# Nanobody design against a bacterial DUF1653 protein

The target is a bacterial DUF1653 domain-containing protein, possibly one domain of it, and the binder is a nanobody (VHH). All structures and binding effects described here are inferred by computation, not observed in experiments.

Target sequence: MPGTVLAVDQTDTETLAVVPGRYRHFKGGYYDVLGTAEDSETSAMLVIYRRSGETAMWARPVGMFLETVVLNGSRVPRFRPVDA

Starting design: QVQLQESGGGLVQAGGSLRLSCAASGRTFSIRQIGWFRKAPGKEREFVAAIRAKSGNAYYADSVKGRFAFSRDNAKNTVYLQMNSLKPEDTAVYYCVALTLSSSSGGYTVYTYYWGQGTQVTVSS

Residues are numbered sequentially along each chain, without an antibody numbering scheme.

The starting design surrounds target Leu16 with binder Gln33, Phe37, Phe47, Ala50, Val97, Leu99 and Tyr113. Binder Gln33, Arg52 and Tyr59 hydrogen-bond to the target backbone between Thr11 and Leu16. CDR3 runs alongside the target from Thr36 to Ser40, pairing backbone to backbone through Gly107, Thr109 and Tyr111. Framework residues also reach target Val19, Pro20, Pro81 and Val82.

All substitutions are in the binder. Each design is made from the best design so far and compared with it.

## Around target Leu16 and the adjoining strand

Design 1 combines Arg32→Lys in CDR1 with Tyr113→Ile in CDR3 and scores far below the starting design. No reliable complex is predicted. Binder Arg32 only grazes the target, whereas Tyr113 lies against target Leu16, Val19, Pro20 and Gly35 and hydrogen-bonds to Thr36 and the Val18 backbone. Isoleucine has neither the ring nor the hydroxyl, making it the likelier cause.

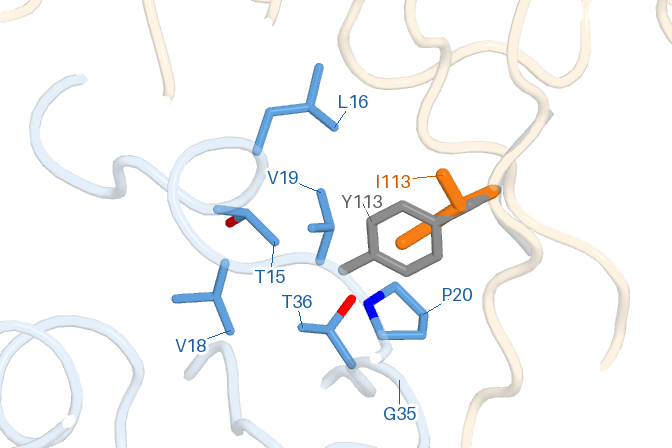
Tyr113→Ile overlaid on the earlier pose near target Leu16, Val18, Val19, Pro20 and Thr36, with the old side chain gray, the new one orange and target residues blue. Here and below, any dashes link polar atoms that lie close in one sampled model; some don't hold up in repeat predictions, and the text doesn't count them.

Design 2 makes Ile34→Leu and Gly35→Asp in CDR1, and the predicted effect is strongly negative. Both original residues lightly touch target Leu16, and the variant has no dependable pose. Aspartate may crowd this greasy region and bury a charge there, though the two substitutions are not tested separately.

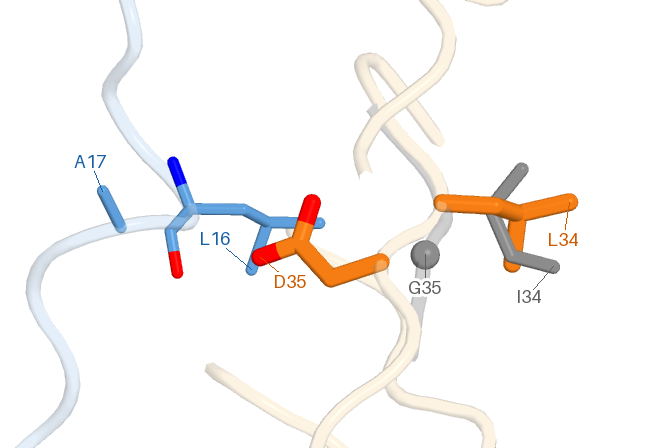
Gly35→Asp and Ile34→Leu overlaid on the earlier pose beside target Leu16 and Ala17.

With Asn57→Ser in CDR2 and Tyr111→Arg in CDR3, design 3 is inferior by the score. Neither residue at binder position 57 makes steady contact. Tyr111 pairs with the backbone of target Thr36, rests against Thr36, Ala37, Glu38 and Met45, and hydrogen-bonds to Glu38. Arginine trades all this for a salt bridge to target Glu14. The pose shifts and two binder residues lose hydrogen bonds to target Thr13, so the charge pair seems a poor replacement for the ring.

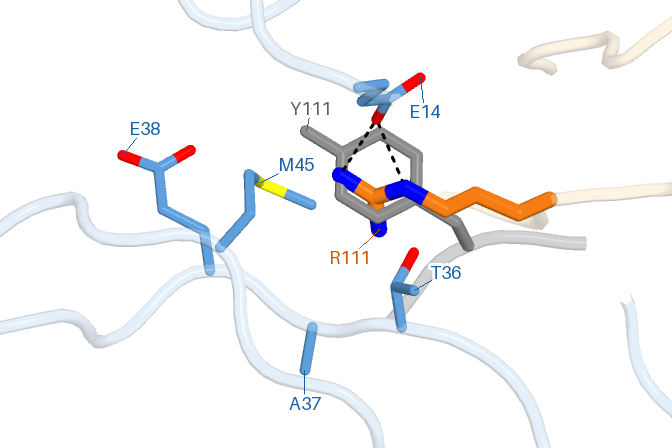
Tyr111→Arg with target Glu14, Thr36, Ala37, Glu38 and Met45.

Design 4, carrying Gln33→Leu in CDR1 and Tyr111→His, scores far below the starting design. Its placement on the target is uncertain. Leucine cannot reproduce the hydrogen bonds from binder Gln33 to the backbone of target Thr13 and Leu16, and histidine offers the target strand a smaller, more polar ring. Either could be responsible.

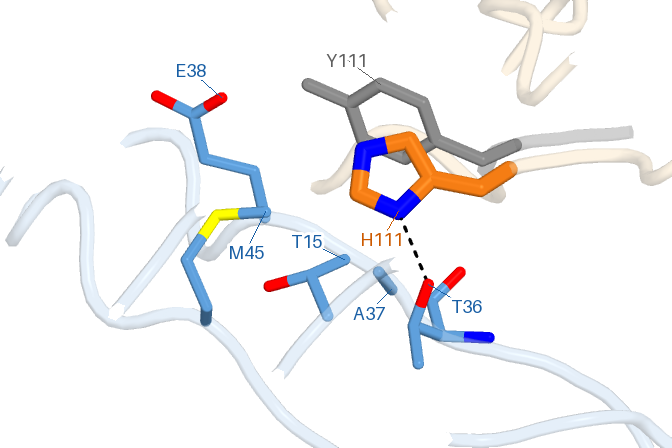
Tyr111→His with target Thr36, Ala37, Glu38 and Met45.

## The target backbone from Thr11 to Leu16

For design 5, Tyr59→Phe in CDR2 and Tyr108→Trp in CDR3, the predicted effect is negative. Phenylalanine still rests on target Glu14 but, lacking the hydroxyl, loses the hydrogen bonds to the Thr15 and Leu16 backbone. Tryptophan keeps none of binder Tyr108's packing against target Ala37 and Asp39. Both losses plausibly contribute.

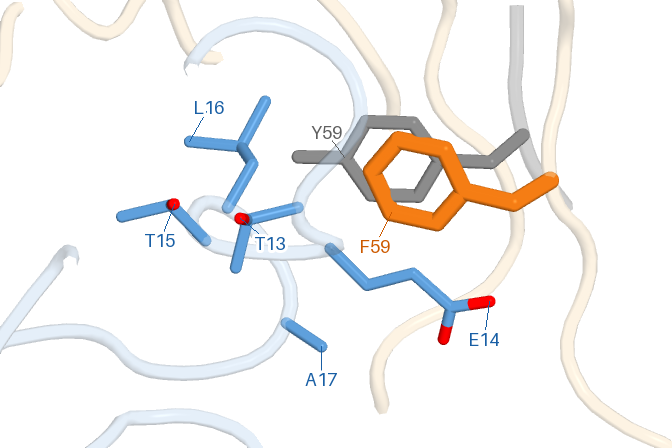
Tyr59→Phe with target Glu14, Thr15 and Leu16.

Design 6 pairs Gln33→Ser with Asn57→Ser and is far inferior by the score. No convincing pose emerges. Binder position 57 has no steady contact to lose, and design 3 still docks with serine there, which points toward position 33. Serine is polar but probably too short to reach the backbone of target Thr13 and Leu16 as glutamine does.

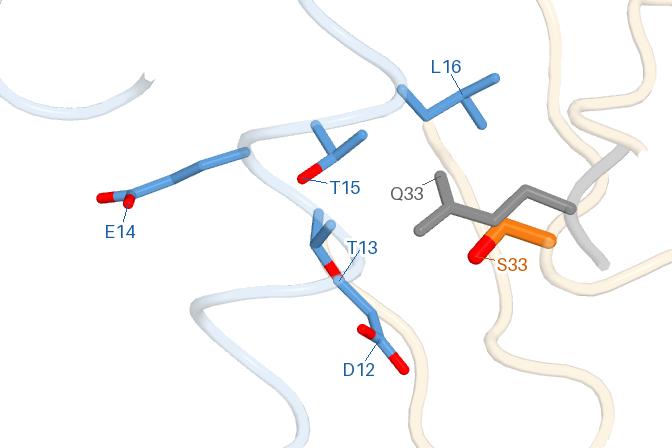
Gln33→Ser with target residues Asp12 through Leu16.

Design 7 introduces Arg52→His in CDR2 and Leu101→Arg in CDR3, and it scores above the starting design. Histidine retains arginine's hydrogen bonds to the backbone of target Thr11 and Thr13, while packing on Thr11 and Thr13 instead of Thr11 and Asp12. A compact polar ring may suit this stretch. Position 101 makes no steady contact before or after, and the small changes elsewhere are mixed, so the contacts do not clearly explain the gain. Both substitutions are carried forward.

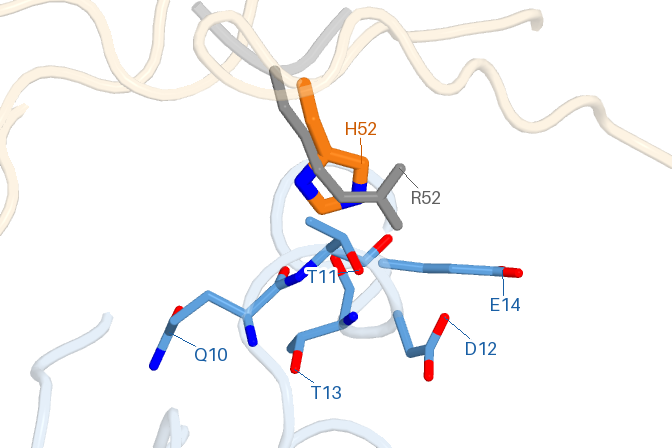
Arg52→His with target Thr11, Asp12 and Thr13.

Gln33→Leu returns alongside Tyr113→Trp in design 8, with a strongly negative predicted effect relative to design 7. The complex cannot be modelled with confidence. Leucine removes the amide that here bonds to target Thr13, Thr15 and Leu16. Tryptophan is bulkier than tyrosine and lacks its hydroxyl, but since design 4 also loses its pose with Leu33, tryptophan's own effect remains unclear.

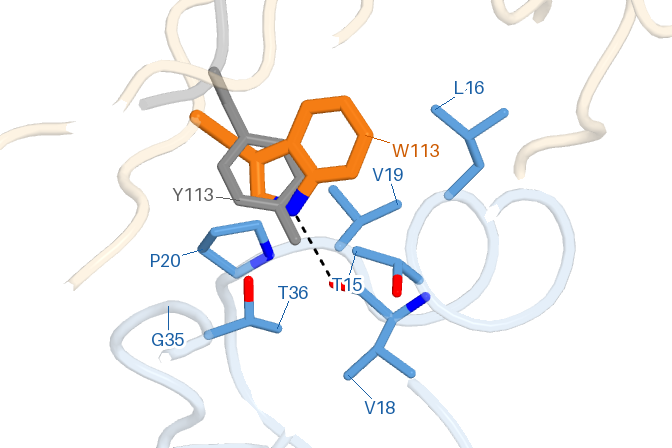
Tyr113→Trp with target Leu16, Val18, Val19, Pro20 and Thr36.

Design 9 has Tyr59→Arg and, in CDR3, Gly107→Asp. It scores far below the best design so far and has no well-defined pose. Arginine removes the ring and hydroxyl that meet target Glu14, Thr15 and Leu16. Binder Gly107 bonds through its backbone to target Ser40, which lies between Asp39 and Glu41, so an aspartate here may be repelled.

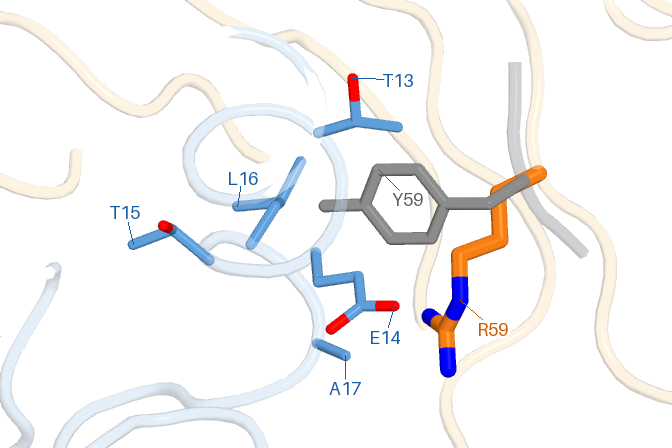
Tyr59→Arg with target residues Thr13 through Ala17.

## CDR3 along target Thr36 to Ser40

Design 10, with Thr109→Gly and Tyr111→Phe, scores about level with design 7 and is not carried forward. Phenylalanine keeps the backbone pairing with target Thr36 and the packing on Ala37, Glu38 and Met45, suggesting that the ring matters more than its hydrogen bond to Glu38. Flexible glycine loses the backbone bond to target Glu38, and binder Gly107 and Tyr108 also let go. A new salt bridge from binder Arg32 to target Glu38 may compensate.

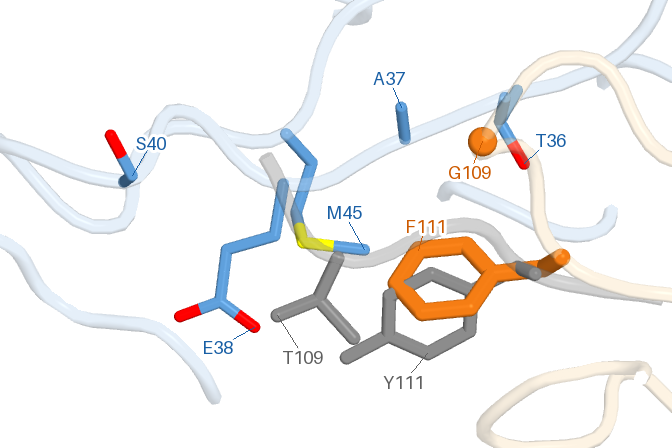
Tyr111→Phe and Thr109→Gly with target Thr36, Ala37, Glu38, Ser40 and Met45.

Design 11 makes Thr109→Val and Val110→Leu and is superior by the score. Valine, branched like threonine and well suited to a strand, preserves the backbone bond to target Glu38. Leucine brushes target Thr36 and Ala37, where the old valine brushes only Thr36. A steadier CDR3 strand is possible, but such small contact changes do not account for the result. This becomes the best design so far.

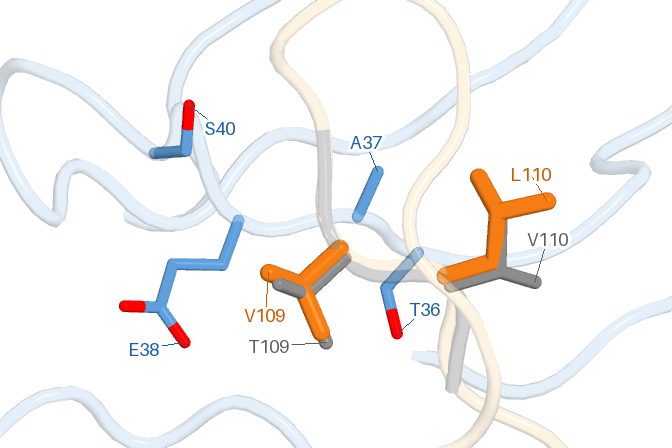
Thr109→Val and Val110→Leu with target Thr36, Ala37, Glu38 and Ser40.

## CDR1 and the base of CDR3

The predicted effect of Gln33→Phe with Ile34→Thr, in design 12, is strongly negative. No trustworthy pose remains. Phenylalanine cannot hydrogen-bond to the backbone of target Thr13 and Leu16, while binder position 34 has only a glancing contact with Leu16. Together with the leucine and serine variants, this suggests that position 33 needs both glutamine's reach and its polar tip.

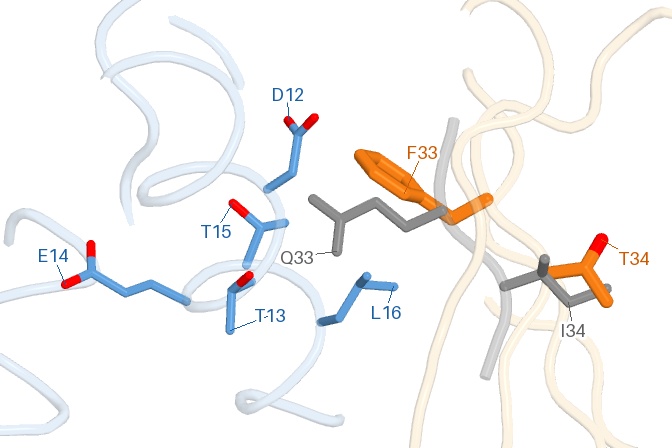
Gln33→Phe and Ile34→Thr with target residues Asp12 through Leu16.

Design 13 combines Ile34→Met with Tyr113→Met and scores below design 11. Position 34 still only skims target Leu16. Methionine at 113 keeps the packing on target Leu16 and Val19 but loses that on Val18 and Pro20, along with the hydrogen bonds to Val18 and Thr36. Despite a few new CDR2 contacts, a flexible nonpolar chain appears to do only part of tyrosine's job.

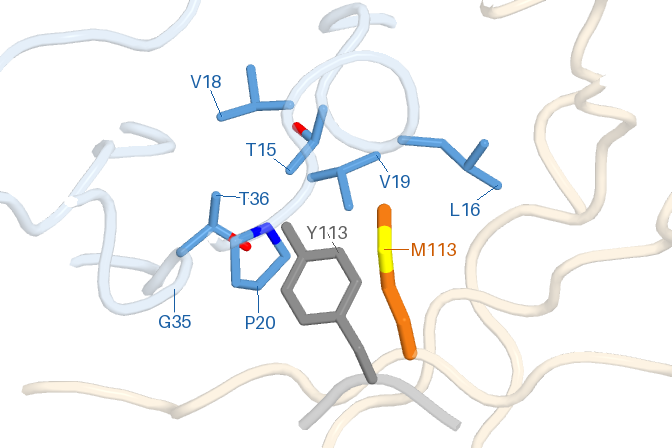
Tyr113→Met with target Leu16, Val18, Val19, Pro20 and Thr36.

## The acidic patch from target Glu38 to Glu41

Design 14 introduces Arg32→Tyr and Gly107→Arg, and the predicted effect is positive. Binder Arg32 has no steady contact in design 11, whereas tyrosine packs on target Thr15 and Met45 and hydrogen-bonds to Thr15 and the Gln10 backbone. Arg107 keeps the backbone bonds to target Ser40 and adds packing and salt bridges with Asp39 and Glu41. That charge match fits the contrasting result with aspartate in design 9, though neither substitution can take sole credit. Both are carried forward.

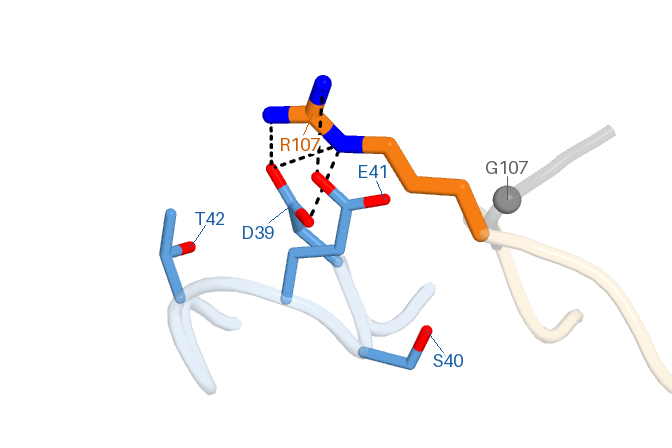
Gly107→Arg with target Asp39, Ser40, Glu41 and Thr42.

With Tyr108→Arg and Val109→Arg, design 15 is inferior to design 14 by the score. Binder Tyr108 lies against target Asp39 and Leu46, but arginine finds no steady partner. Arg109 forms a salt bridge with target Glu38 while losing the backbone bond to it. Binder Arg101 loses the salt bridge it makes to Glu38 in design 14, and Tyr32 loses its packing. The added charge seems to displace contacts already in place.

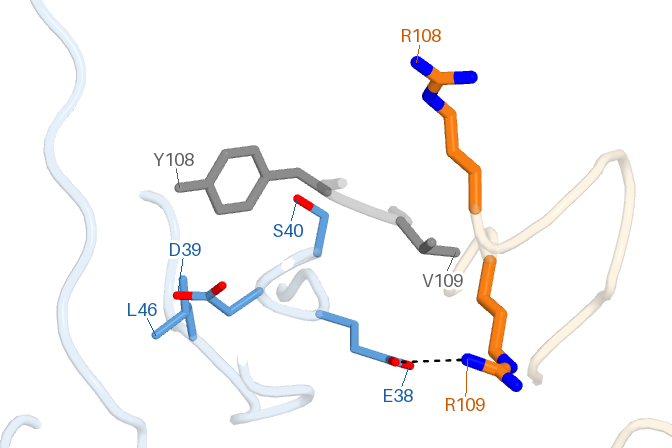
Val109→Arg and Tyr108→Arg with target Glu38, Asp39, Ser40 and Leu46.

Design 16 pairs Tyr108→Arg with Leu110→Ile and scores below the best design so far. Arginine again gives up the packing on target Asp39 and Leu46, and isoleucine loses the light touch on Thr36 and Ala37. Binder Tyr32, Gly106 and Arg107 also shed contacts. The repeated result suggests that Tyr108 helps seat the CDR3 loop.

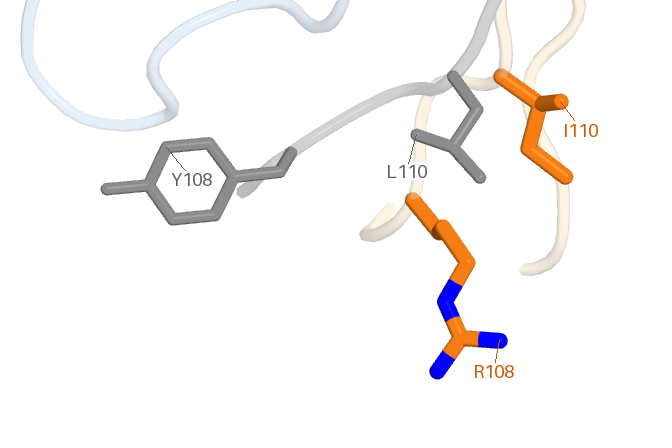
Tyr108→Arg and Leu110→Ile, with the old binder overlaid on the new pose and no target residue near enough to be drawn.

For Tyr108→Asn with Tyr113→Val, design 17, the predicted effect is strongly negative. The binder has no reliable placement. Two rings give way to short side chains, one beside target Asp39 and Leu46 and the other over Leu16, Val18, Val19 and Pro20. Valine, like isoleucine in design 1, probably underfills its site and cannot supply tyrosine's hydrogen bonds.

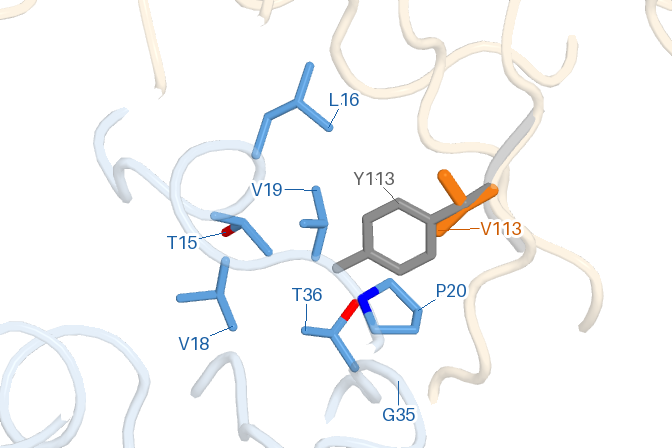
Tyr113→Val overlaid on the earlier pose near target Leu16, Val18, Val19, Pro20 and Thr36.

Design 18 carries Tyr108→Gln and Tyr111→Arg and is far inferior by the score. Its pose is unresolved. Both replacements are flexible and polar, and probably cannot reproduce the rings' packing on the target from Ala37 to Asp39 and on Met45 and Leu46. Their separate effects are unknown.

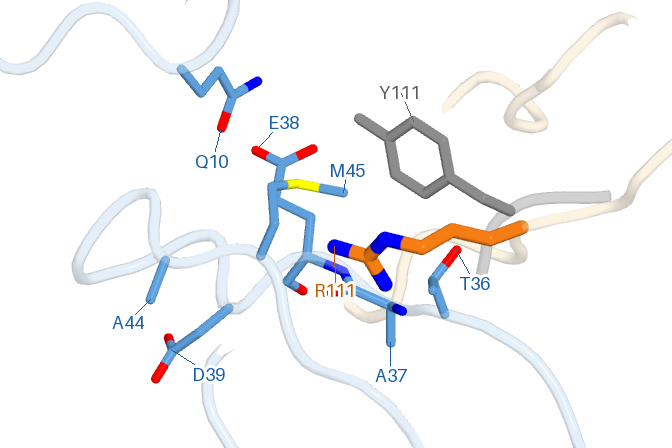
Tyr111→Arg overlaid on the earlier pose near target Thr36, Ala37, Glu38 and Met45.

## The whole interface

Design 14 is the best overall, scoring far above the starting design with a confidently predicted interface. It carries Arg32→Tyr, Arg52→His, Leu101→Arg, Gly107→Arg, Thr109→Val and Val110→Leu.

Final design: QVQLQESGGGLVQAGGSLRLSCAASGRTFSIYQIGWFRKAPGKEREFVAAIHAKSGNAYYADSVKGRFAFSRDNAKNTVYLQMNSLKPEDTAVYYCVALTRSSSSGRYVLYTYYWGQGTQVTVSS

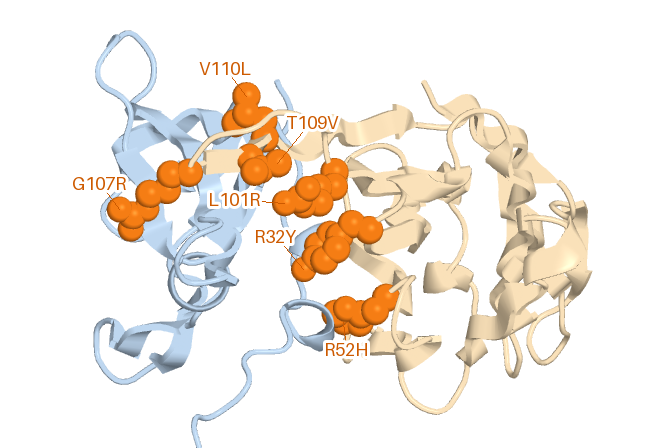
The final complex, with the target pale blue, the binder pale orange and side chains that differ from the start as orange spheres.

## What the target wants

The predictions favor a nonpolar cradle for target Leu16, Ala17 and Val19, formed by binder Phe37, Phe47, Ala50, Val97, Leu99 and Trp115, with Gly35 left small and uncharged. Binder Tyr113 contributes both packing and hydrogen bonds, and no design replacing it scores as well. The target backbone from Gln10 to Leu16 is best met by polar groups with the right reach: binder Tyr32, Gln33, His52 and Tyr59.

Along target Thr36 to Ser40, the predictions favor intact backbone pairing, with valine and leucine at binder positions 109 and 110, tyrosine at 108, and tyrosine or possibly phenylalanine at 111. Arginines at binder 101 and 107 complement target Glu38, Asp39 and Glu41. The changes to avoid are an acid at 107, arginine that displaces a packed ring or a backbone bond, and a short or nonpolar replacement for Gln33. Because the substitutions come in pairs, these preferences at single positions remain inferences.